# Reading side-chain edits in a minibinder for an orchid protein

The target is a reverse transcriptase zinc-binding domain-containing protein from the orchid Dendrobium catenatum, and the sequence used here may be just one domain of it.

Target sequence: MLYFVDYDKVTWHKFIWHKHYAIRFSSFAWLAVMKGLKTADILSERNIYINPICPLCEKEEESILHLFFQCDFSFEVLITLIPDAGNFLLRPTILQIFEFLDEIQRFNSNERNFSFLMICCLVYFIWRERNSRRFMQKKASPMVVLNLAASAIVLKSRRWKIWENFAASFPSCYIRQTGFQVDQTPATGL

Starting binder, a minibinder of 63 residues: SEEELREMFKFIIKDQMEAGLMNRSETKKLLMRMGKHFGYDKETVEKMADELLDEYEEYRKEQ

Backbone model:
């Protein structure tokens, strides 16, 4: 159906509210998809002025589409966590990266949910860094943001039965390539 | 569950209102959309939203 614009609430619902979702990360991912995050463009429509320039890259006007993932800062975080995201012809939207991850046939259910958790967590930490820059005058590098997200992902998923097979399914993932991430291992036996 | 929805509402309220950029009415609309998305009845969601918004506003007065 070439002319059908696919609006499918059922499809993105499973990305955000997957079986093992984290309440905080999924809430902010939901806000991003629903245009509930108050970026400068949305605030301007309500006559609330803040600097329209994205505080992460300091180059382009801020919008949800910019933050996730046109922005040089956020795209660097994304492709470092998930290098295969660098293969998109154009930088992906949140829904496009979810759809890409959902189409990986070799993933079992836990690996698929882990990939969705990674995106929801990135959305949260990128938004938190954006607010830190605008309202707290504190800046972290893309690598610091990535490592905070990776640490939170590992902590949330440490009791999942994913680690035995995950390397075969998603070998390029930052968390898998570093052998565990941010100075702790996924604790086996906990 | 209803407990999980309350926690989601707390995160949203703080994000929307902490910087003083969004008013209560706009924030409540967002909470109502979330409750509807999860299939909770309107009266349950509205009561929860009002309770948590009242709680947040009292907290802010003490700041």
């Amino acid at each position: 159906m070439l002319y059908f614009v696919d609006y499918d609430k059922v499809t993105w619902h499973k990305f955000i509210w997957h079986k093992h979702y984290a309440i905080r990360f999924s809430s902010f991912a939901w806000l991003a998809v629903m245009k509930g995050l108050k970026t400068a463009d949305i605030l301007s429509e309500r006559n609330i002025y803040i600097n329209p320039i994205c505080p992460l890259c300091e180059k382009e006007e801020e919008s949800i589409l910019h933050l996730f993932f046109q922005c040089d800062f956020s795209f660097e975080v994304l492709i470092t966590l998930i290098p295969d995201a660098g293969n998109f012809l154009l930088r992906p939207t949140i829904l496009q990266i979810f759809e890409f991850l959902d189409e990986i046939q070799r993933f079992n259910s836990n690996e698929r949910n882990f990939s969705f958790l990674m995106i929801c967590c990135l959305v949260y930490f990128i938004w938190r860094e954006r607010n830190s820059r605008r309202f707290m005058q504190k800046k972290a590098s893309p690598m610091v943001v990535l490592n905070l997200a990776a640490s939170a992902i590992v902590l949330k998923s440490r009791r999942w039965k994913i680690w035995e097979n995950f390397a075969a399914s998603f070998p390029s993932c930052y968390i898998r390539q570093t052998g565990f991430q941010v100075d702790q291992t996924p604790a086996t036996g906990l | 569950s209803e407990e999980e929805l309350r926690e989601m509402f707390k995160f949203i309220i703080k994000d929307q209102m902490e910087a003083g950029l969004m008013n209560r009415s706009e924030t409540k609309k967002l909470l109502m959309r979330m409750g509807k998305h999860f299939g909770y009845d309107k009266e349950t969601v509205e009561k929860m939203a009002d309770e948590l918004l009242d709680e947040y506003e009292e907290y802010r007065k003490e700041q």

The site is largely helical. The target's helices supply aromatic residues such as W12, F28, W30 and W127, the aliphatic I23 and L31, and the basic R24 and R46, while its loops add W17, Y21, G36 and K38. The binder meets this surface with two helices and the loop between them.

All structures and binding effects described here are computed predictions, not measurements. Each step makes an edit to the working design, the best one so far, and is judged against it.

## Step 1: Q16N

Binder Q16, in helix 1, hydrogen-bonds to the backbone of target G36 and rests against target K38. What happens when its amide sits on a side chain one carbon shorter?

The edit is predicted to be strongly deleterious and is dropped. No reliable bound arrangement emerges, so the new contacts are unknown. Asparagine may be too short to reach the G36 backbone.

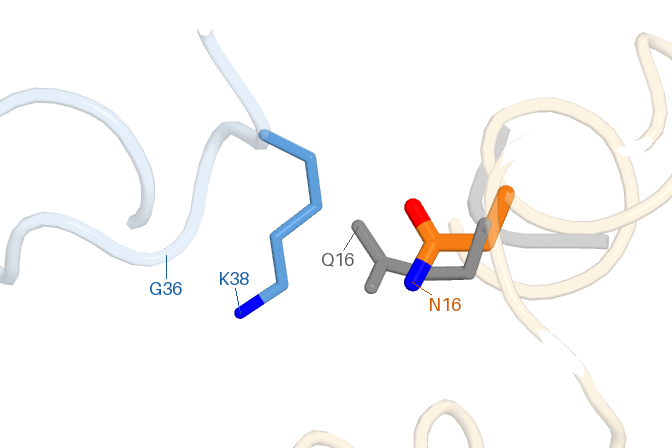
Q16N beside target G36 and K38, with the old side chain in gray, the new one in orange and target residues in blue. These views use one predicted model apiece and draw its polar contacts as dashes; some don't hold up in repeat predictions, and the text doesn't count them.

## Step 2: F11I

Binder F11, in helix 1, lies against target I23 and R24. How does a branched aliphatic side chain compare with the ring?

Predicted affinity is higher, and F11I enters the working design. Isoleucine keeps both partners and also meets target F28. Its compact shape probably fits among these residues more closely than a flat ring does.

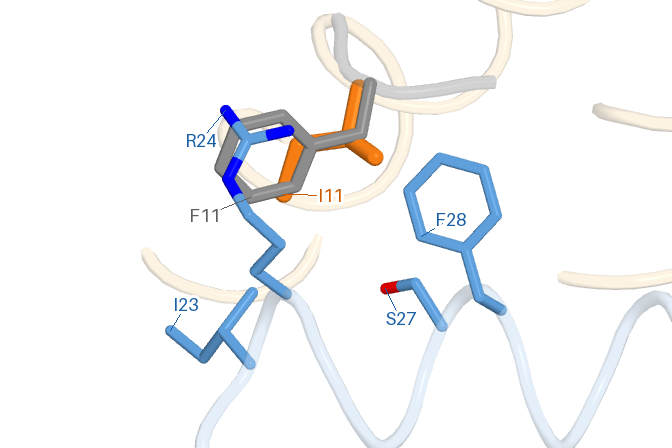
F11I with target I23, R24, S27 and F28.

## Step 3: I11W

Binder I11 now touches target I23, R24 and F28. What does the much larger tryptophan do here?

It is predicted to impair binding, so I11 stays. W11 retains R24 and F28 but loses I23, while binder D15 gains packing against target W127. The rigid indole seems unable to meet all the neighbors that isoleucine does, despite its greater surface.

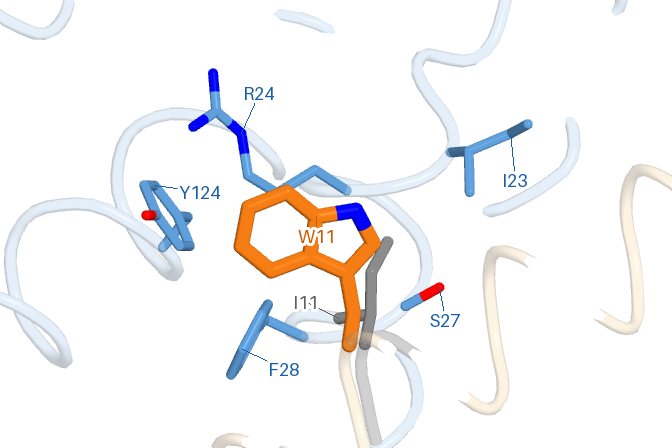
I11W with target I23, R24, S27, F28 and Y124.

## Step 4: K36E

Binder K36, in helix 2, has no lasting contact with the target. Does reversing its charge matter?

The change is predicted to be neutral and is not carried forward. Glutamate finds no stable partner either, which probably explains why either charge is tolerated.

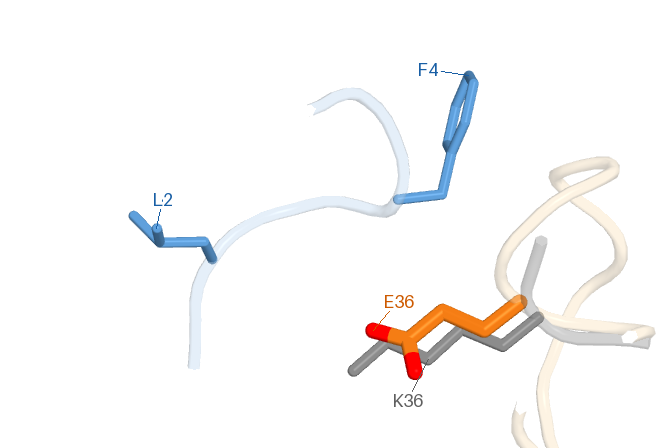
K36E with target L2 and F4.

## Step 5: I12M

In the working design, binder I12 in helix 1 sits against target W30 and L31. How does methionine, also hydrophobic but unbranched, fare?

Predicted affinity is much lower, and I12 remains. M12 touches the same residues, and binder H37 even gains contact with target W30, so the contacts do not explain the loss. One possibility is that the flexible chain fills this space less snugly.

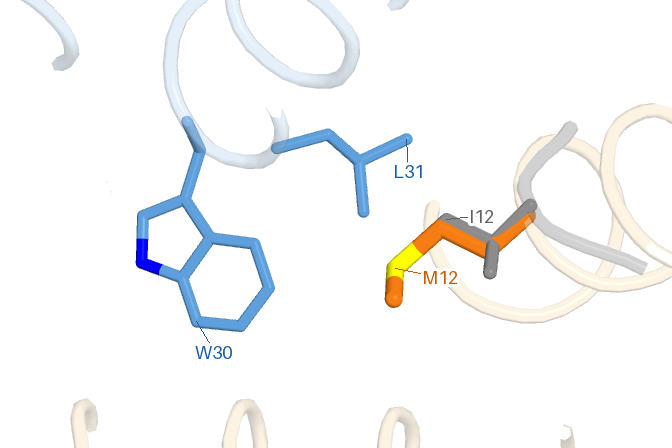
I12M with target W30 and L31.

## Step 6: H37Y

Binder H37, in helix 2, leans on target W12 and hydrogen-bonds to target H13. What follows from a larger ring carrying a hydroxyl?

This edit is predicted to be beneficial, and it joins F11I in the working design. Y37 keeps the hydrogen bond to H13 and nestles against target W12, H13, W17 and W30. In the binder's loop, L21 also picks up target I48. Tyrosine probably suits this aromatic cluster because it covers more of it while still offering a polar group.

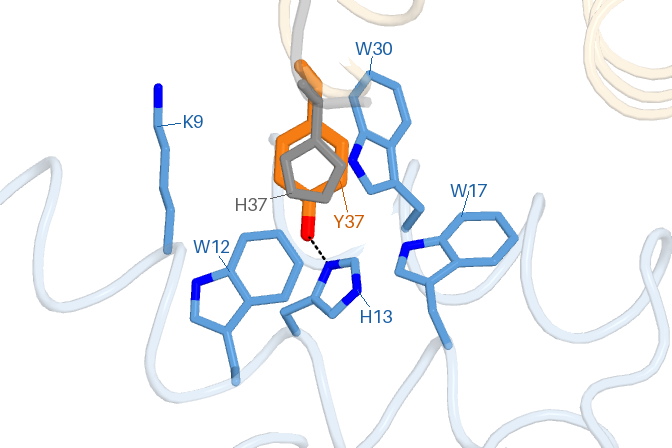
H37Y with target K9, W12, H13, W17 and W30.

## Step 7: M34I

Binder M34, in helix 2, contacts target W17 and W30. What is the effect of a shorter, branched side chain?

The swap is predicted to impair binding and is set aside. I34 touches only W30. Binder Y37 also loses target W17, and binder E4 and L30 lose target I23 and G36, respectively. Binder M8 gains target I23, S27 and W30, apparently without making up the difference. Methionine's length and flexibility probably let it reach both tryptophans.

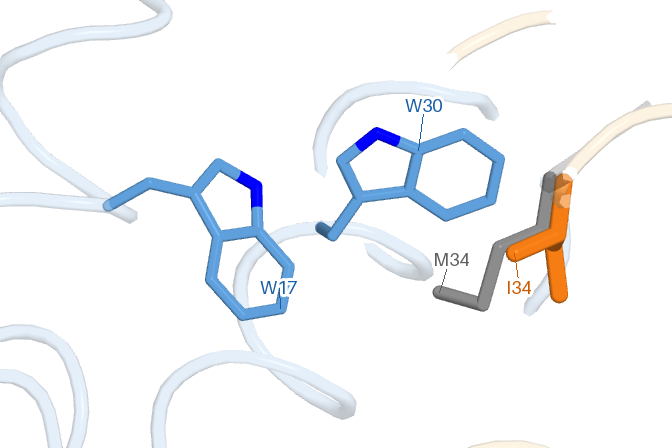
M34I with target W17 and W30.

## Step 8: Q16E

Binder Q16 still bonds to the backbone of target G36 and lies against target K38. How does an acid of nearly the same shape behave?

Predicted affinity is far lower, so glutamine is retained. E16 leaves both partners, settling on target F28 and hydrogen-bonding to target W127. Binder D15 loses its own bond to W127 and forms a salt bridge with target R24, while the binder's A19 and L21 lose target F135 and I48.

Glutamine's amide can donate a hydrogen bond to a backbone carbonyl, which a carboxylate cannot. Together with Q16N, this suggests that the position needs both a donor and enough reach.

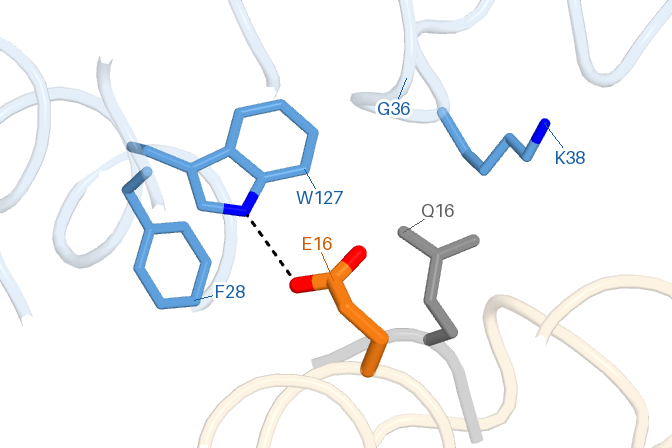
Q16E with target F28, G36, K38 and W127.

## Step 9: E26K

Binder E26, in helix 2, forms a salt bridge with target R46. What does a charge reversal do at this position?

It is predicted to be strongly deleterious, and E26 stays. K26 still lies against R46, but the salt bridge is gone, and binder L21 loses target I48. Unlike K36E, this reversal affects a residue with a charged partner, and it probably turns attraction into repulsion.

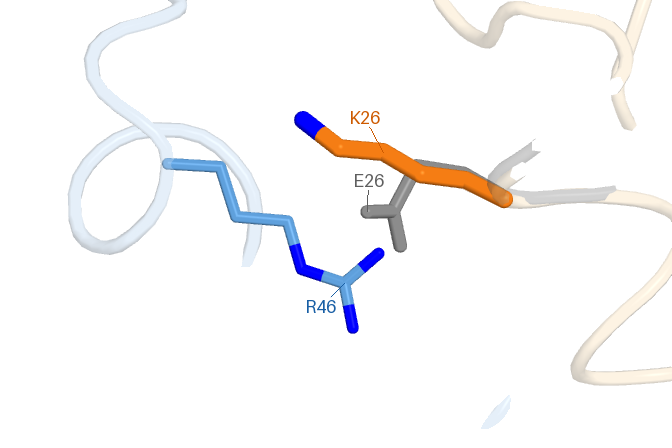
E26K with target R46.

## Step 10: Y37I

Binder Y37 touches target W12, H13, W17 and W30, with a hydrogen bond to H13. How does a purely aliphatic side chain compare?

Binding is predicted to be greatly impaired, and the edit is discarded. I37 touches H13 and W30 but gives up W12, W17 and the hydrogen bond. Binder Q16, A19 and L21 also lose packing contacts, although binder M8, I12 and R33 gain some. Hydrophobicity alone seems insufficient without the ring's breadth and its polar group.

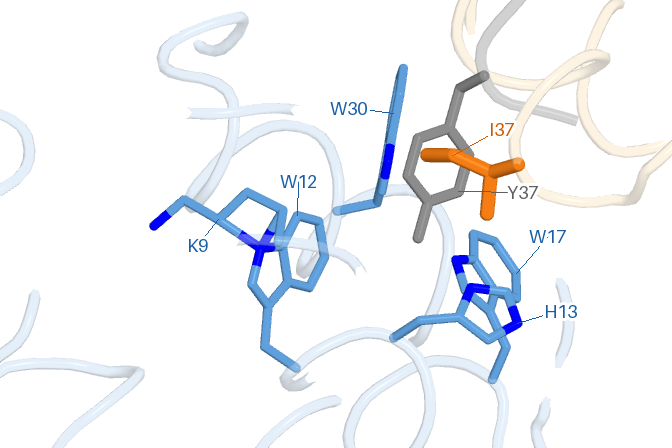
Y37I with target K9, W12, H13, W17 and W30.

## Step 11: Y37Q

Binder Y37 again starts out among the target's tryptophans, bonded to target H13. What about a polar side chain with no ring?

Predicted affinity is lower, so Y37 remains. Q37 contacts only target W30, through packing and a hydrogen bond. Elsewhere the packing shifts, with binder A19 and L21 both leaving target F135. The new hydrogen bond may be why the predicted loss is smaller than with isoleucine, but neither replacement spans the cluster as tyrosine does.

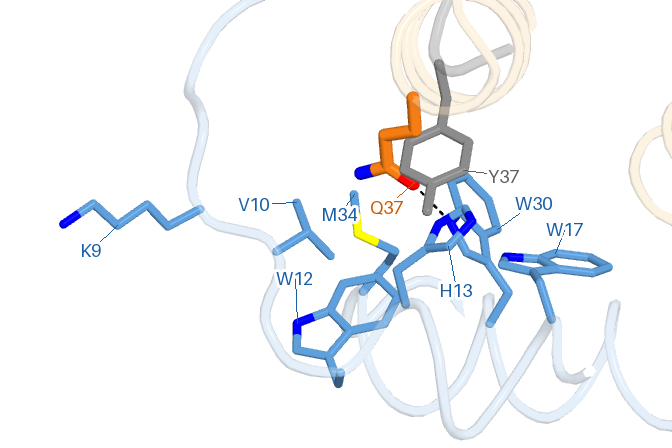
Y37Q with target K9, V10, W12, H13, W17, W30 and M34.

## Step 12: E26S

Binder E26 pairs with the positive charge of target R46. How does a small, uncharged hydroxyl fare in its place?

The edit is predicted to be deleterious and is not kept. S26 hydrogen-bonds to R46, and binder M22 gains contact with that arginine, while binder L21 loses target I48. The predicted order of glutamate, then serine, then lysine fits a preference for negative charge, with a neutral hydrogen bond as a partial substitute.

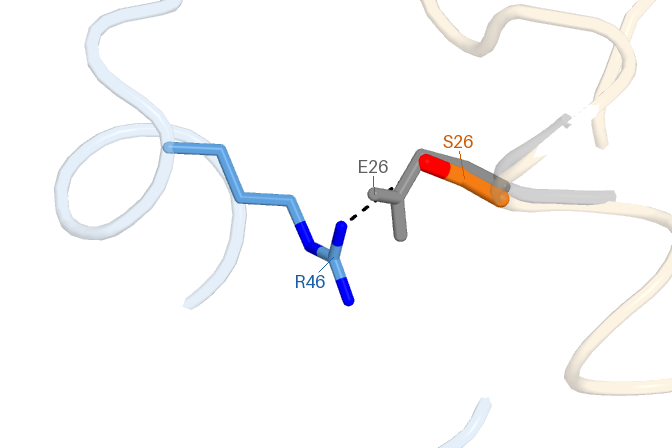
E26S with target R46.

## Step 13: E4L

Binder E4, near the start of helix 1, hydrogen-bonds to target Y21 and touches target I23. What changes with a nonpolar leucine?

Predicted affinity is about the same, and the working design keeps E4. L4 holds on to I23 but cannot bond to Y21. Binder M8 gains I23, while binder M34 loses target W17. Either the hydrogen bond contributes little or the altered packing offsets its loss.

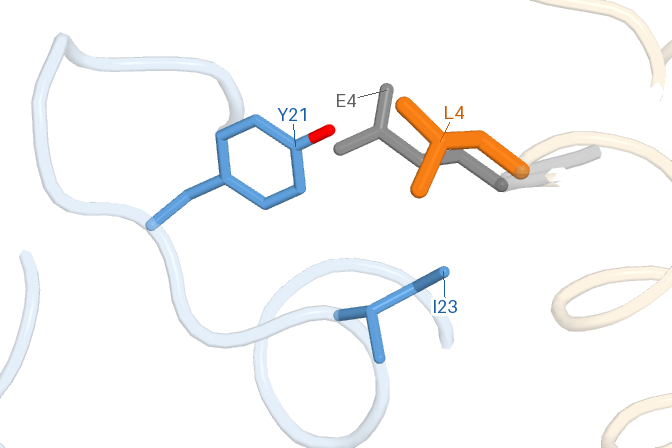
E4L with target Y21 and I23.

## Step 14: I11V

Binder I11 sits among target I23, R24 and F28. What comes of removing a single carbon while keeping the branch?

Valine is predicted to impair binding severely, so isoleucine stays. V11 keeps R24 and F28 but no longer reaches I23, and binder L21 loses target I48. Valine is probably too small to fill the space. Of the side chains tried here, only isoleucine touches both I23 and F28, which may explain its predicted advantage.

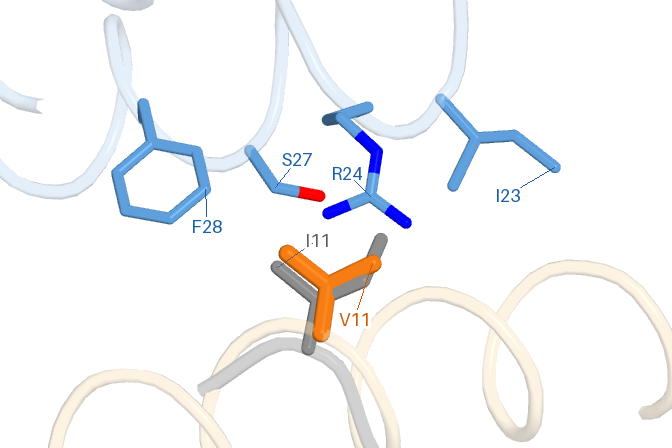
I11V with target I23, R24, S27 and F28.

## Step 15: D15E

Binder D15, in helix 1, rests on target F28 and hydrogen-bonds to target W127. What does the same charge on a longer side chain do?

The edit is predicted to be deleterious, and D15 is retained. E15 keeps both interactions, adding packing on W127 and a backbone hydrogen bond with target K38. However, binder Q16 loses its packing on K38, and binder L21 trades target I48 for L43. The contacts give no clear explanation, though the longer chain may disturb its neighbors.

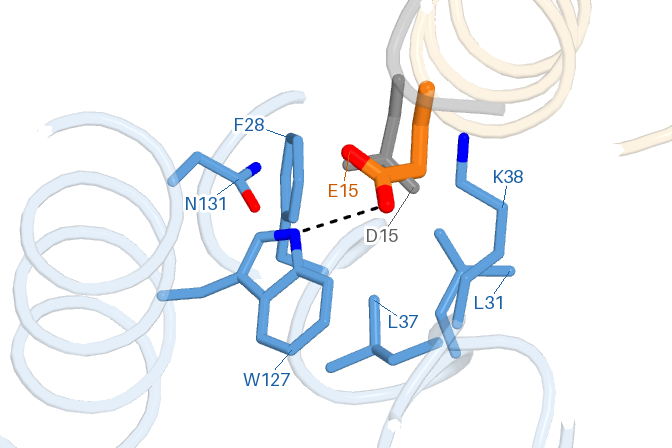
D15E with target F28, L31, L37, K38, W127 and N131.

## The resulting design

The best design overall is F11I+H37Y. Its predicted affinity is much higher than that of the starting binder, and its interface is modelled with confidence.

Final sequence: SEEELREMFKIIIKDQMEAGLMNRSETKKLLMRMGKYFGYDKETVEKMADELLDEYEEYRKEQ

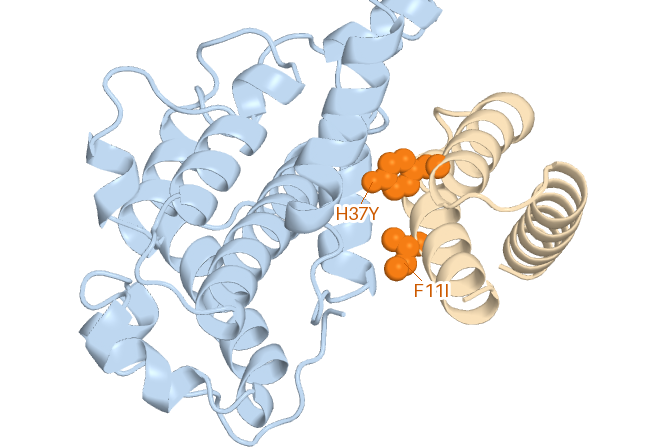
The whole final complex, with the target in pale blue, the binder in pale orange and the side chains changed by F11I+H37Y as orange spheres.

## What this target wants from a binder

The predictions favor closely fitted hydrophobic side chains. In helix 1, that means isoleucine at binder position 11, against target I23, R24 and F28, and isoleucine at 12, against target L31. In helix 2, they favor methionine at 34 and tyrosine at 37, facing the target's aromatic cluster around W17 and W30.

The favored polar residues are just as specific: a short acid at binder position 15 for target W127, glutamine at 16 for the backbone of target G36, and glutamate at 26 for target R46. Binder positions 4 and 36 look more tolerant, though each was edited only once.

The predictions argue most strongly against valine at binder position 11, methionine at 12, asparagine or glutamate at 16, lysine at 26 and isoleucine at 37. They also disfavor tryptophan at 11, glutamate at 15, serine at 26, isoleucine at 34 and glutamine at 37. At this interface, even a chemically conservative edit can carry a large predicted cost, so length and shape deserve as much attention as charge and hydrophobicity.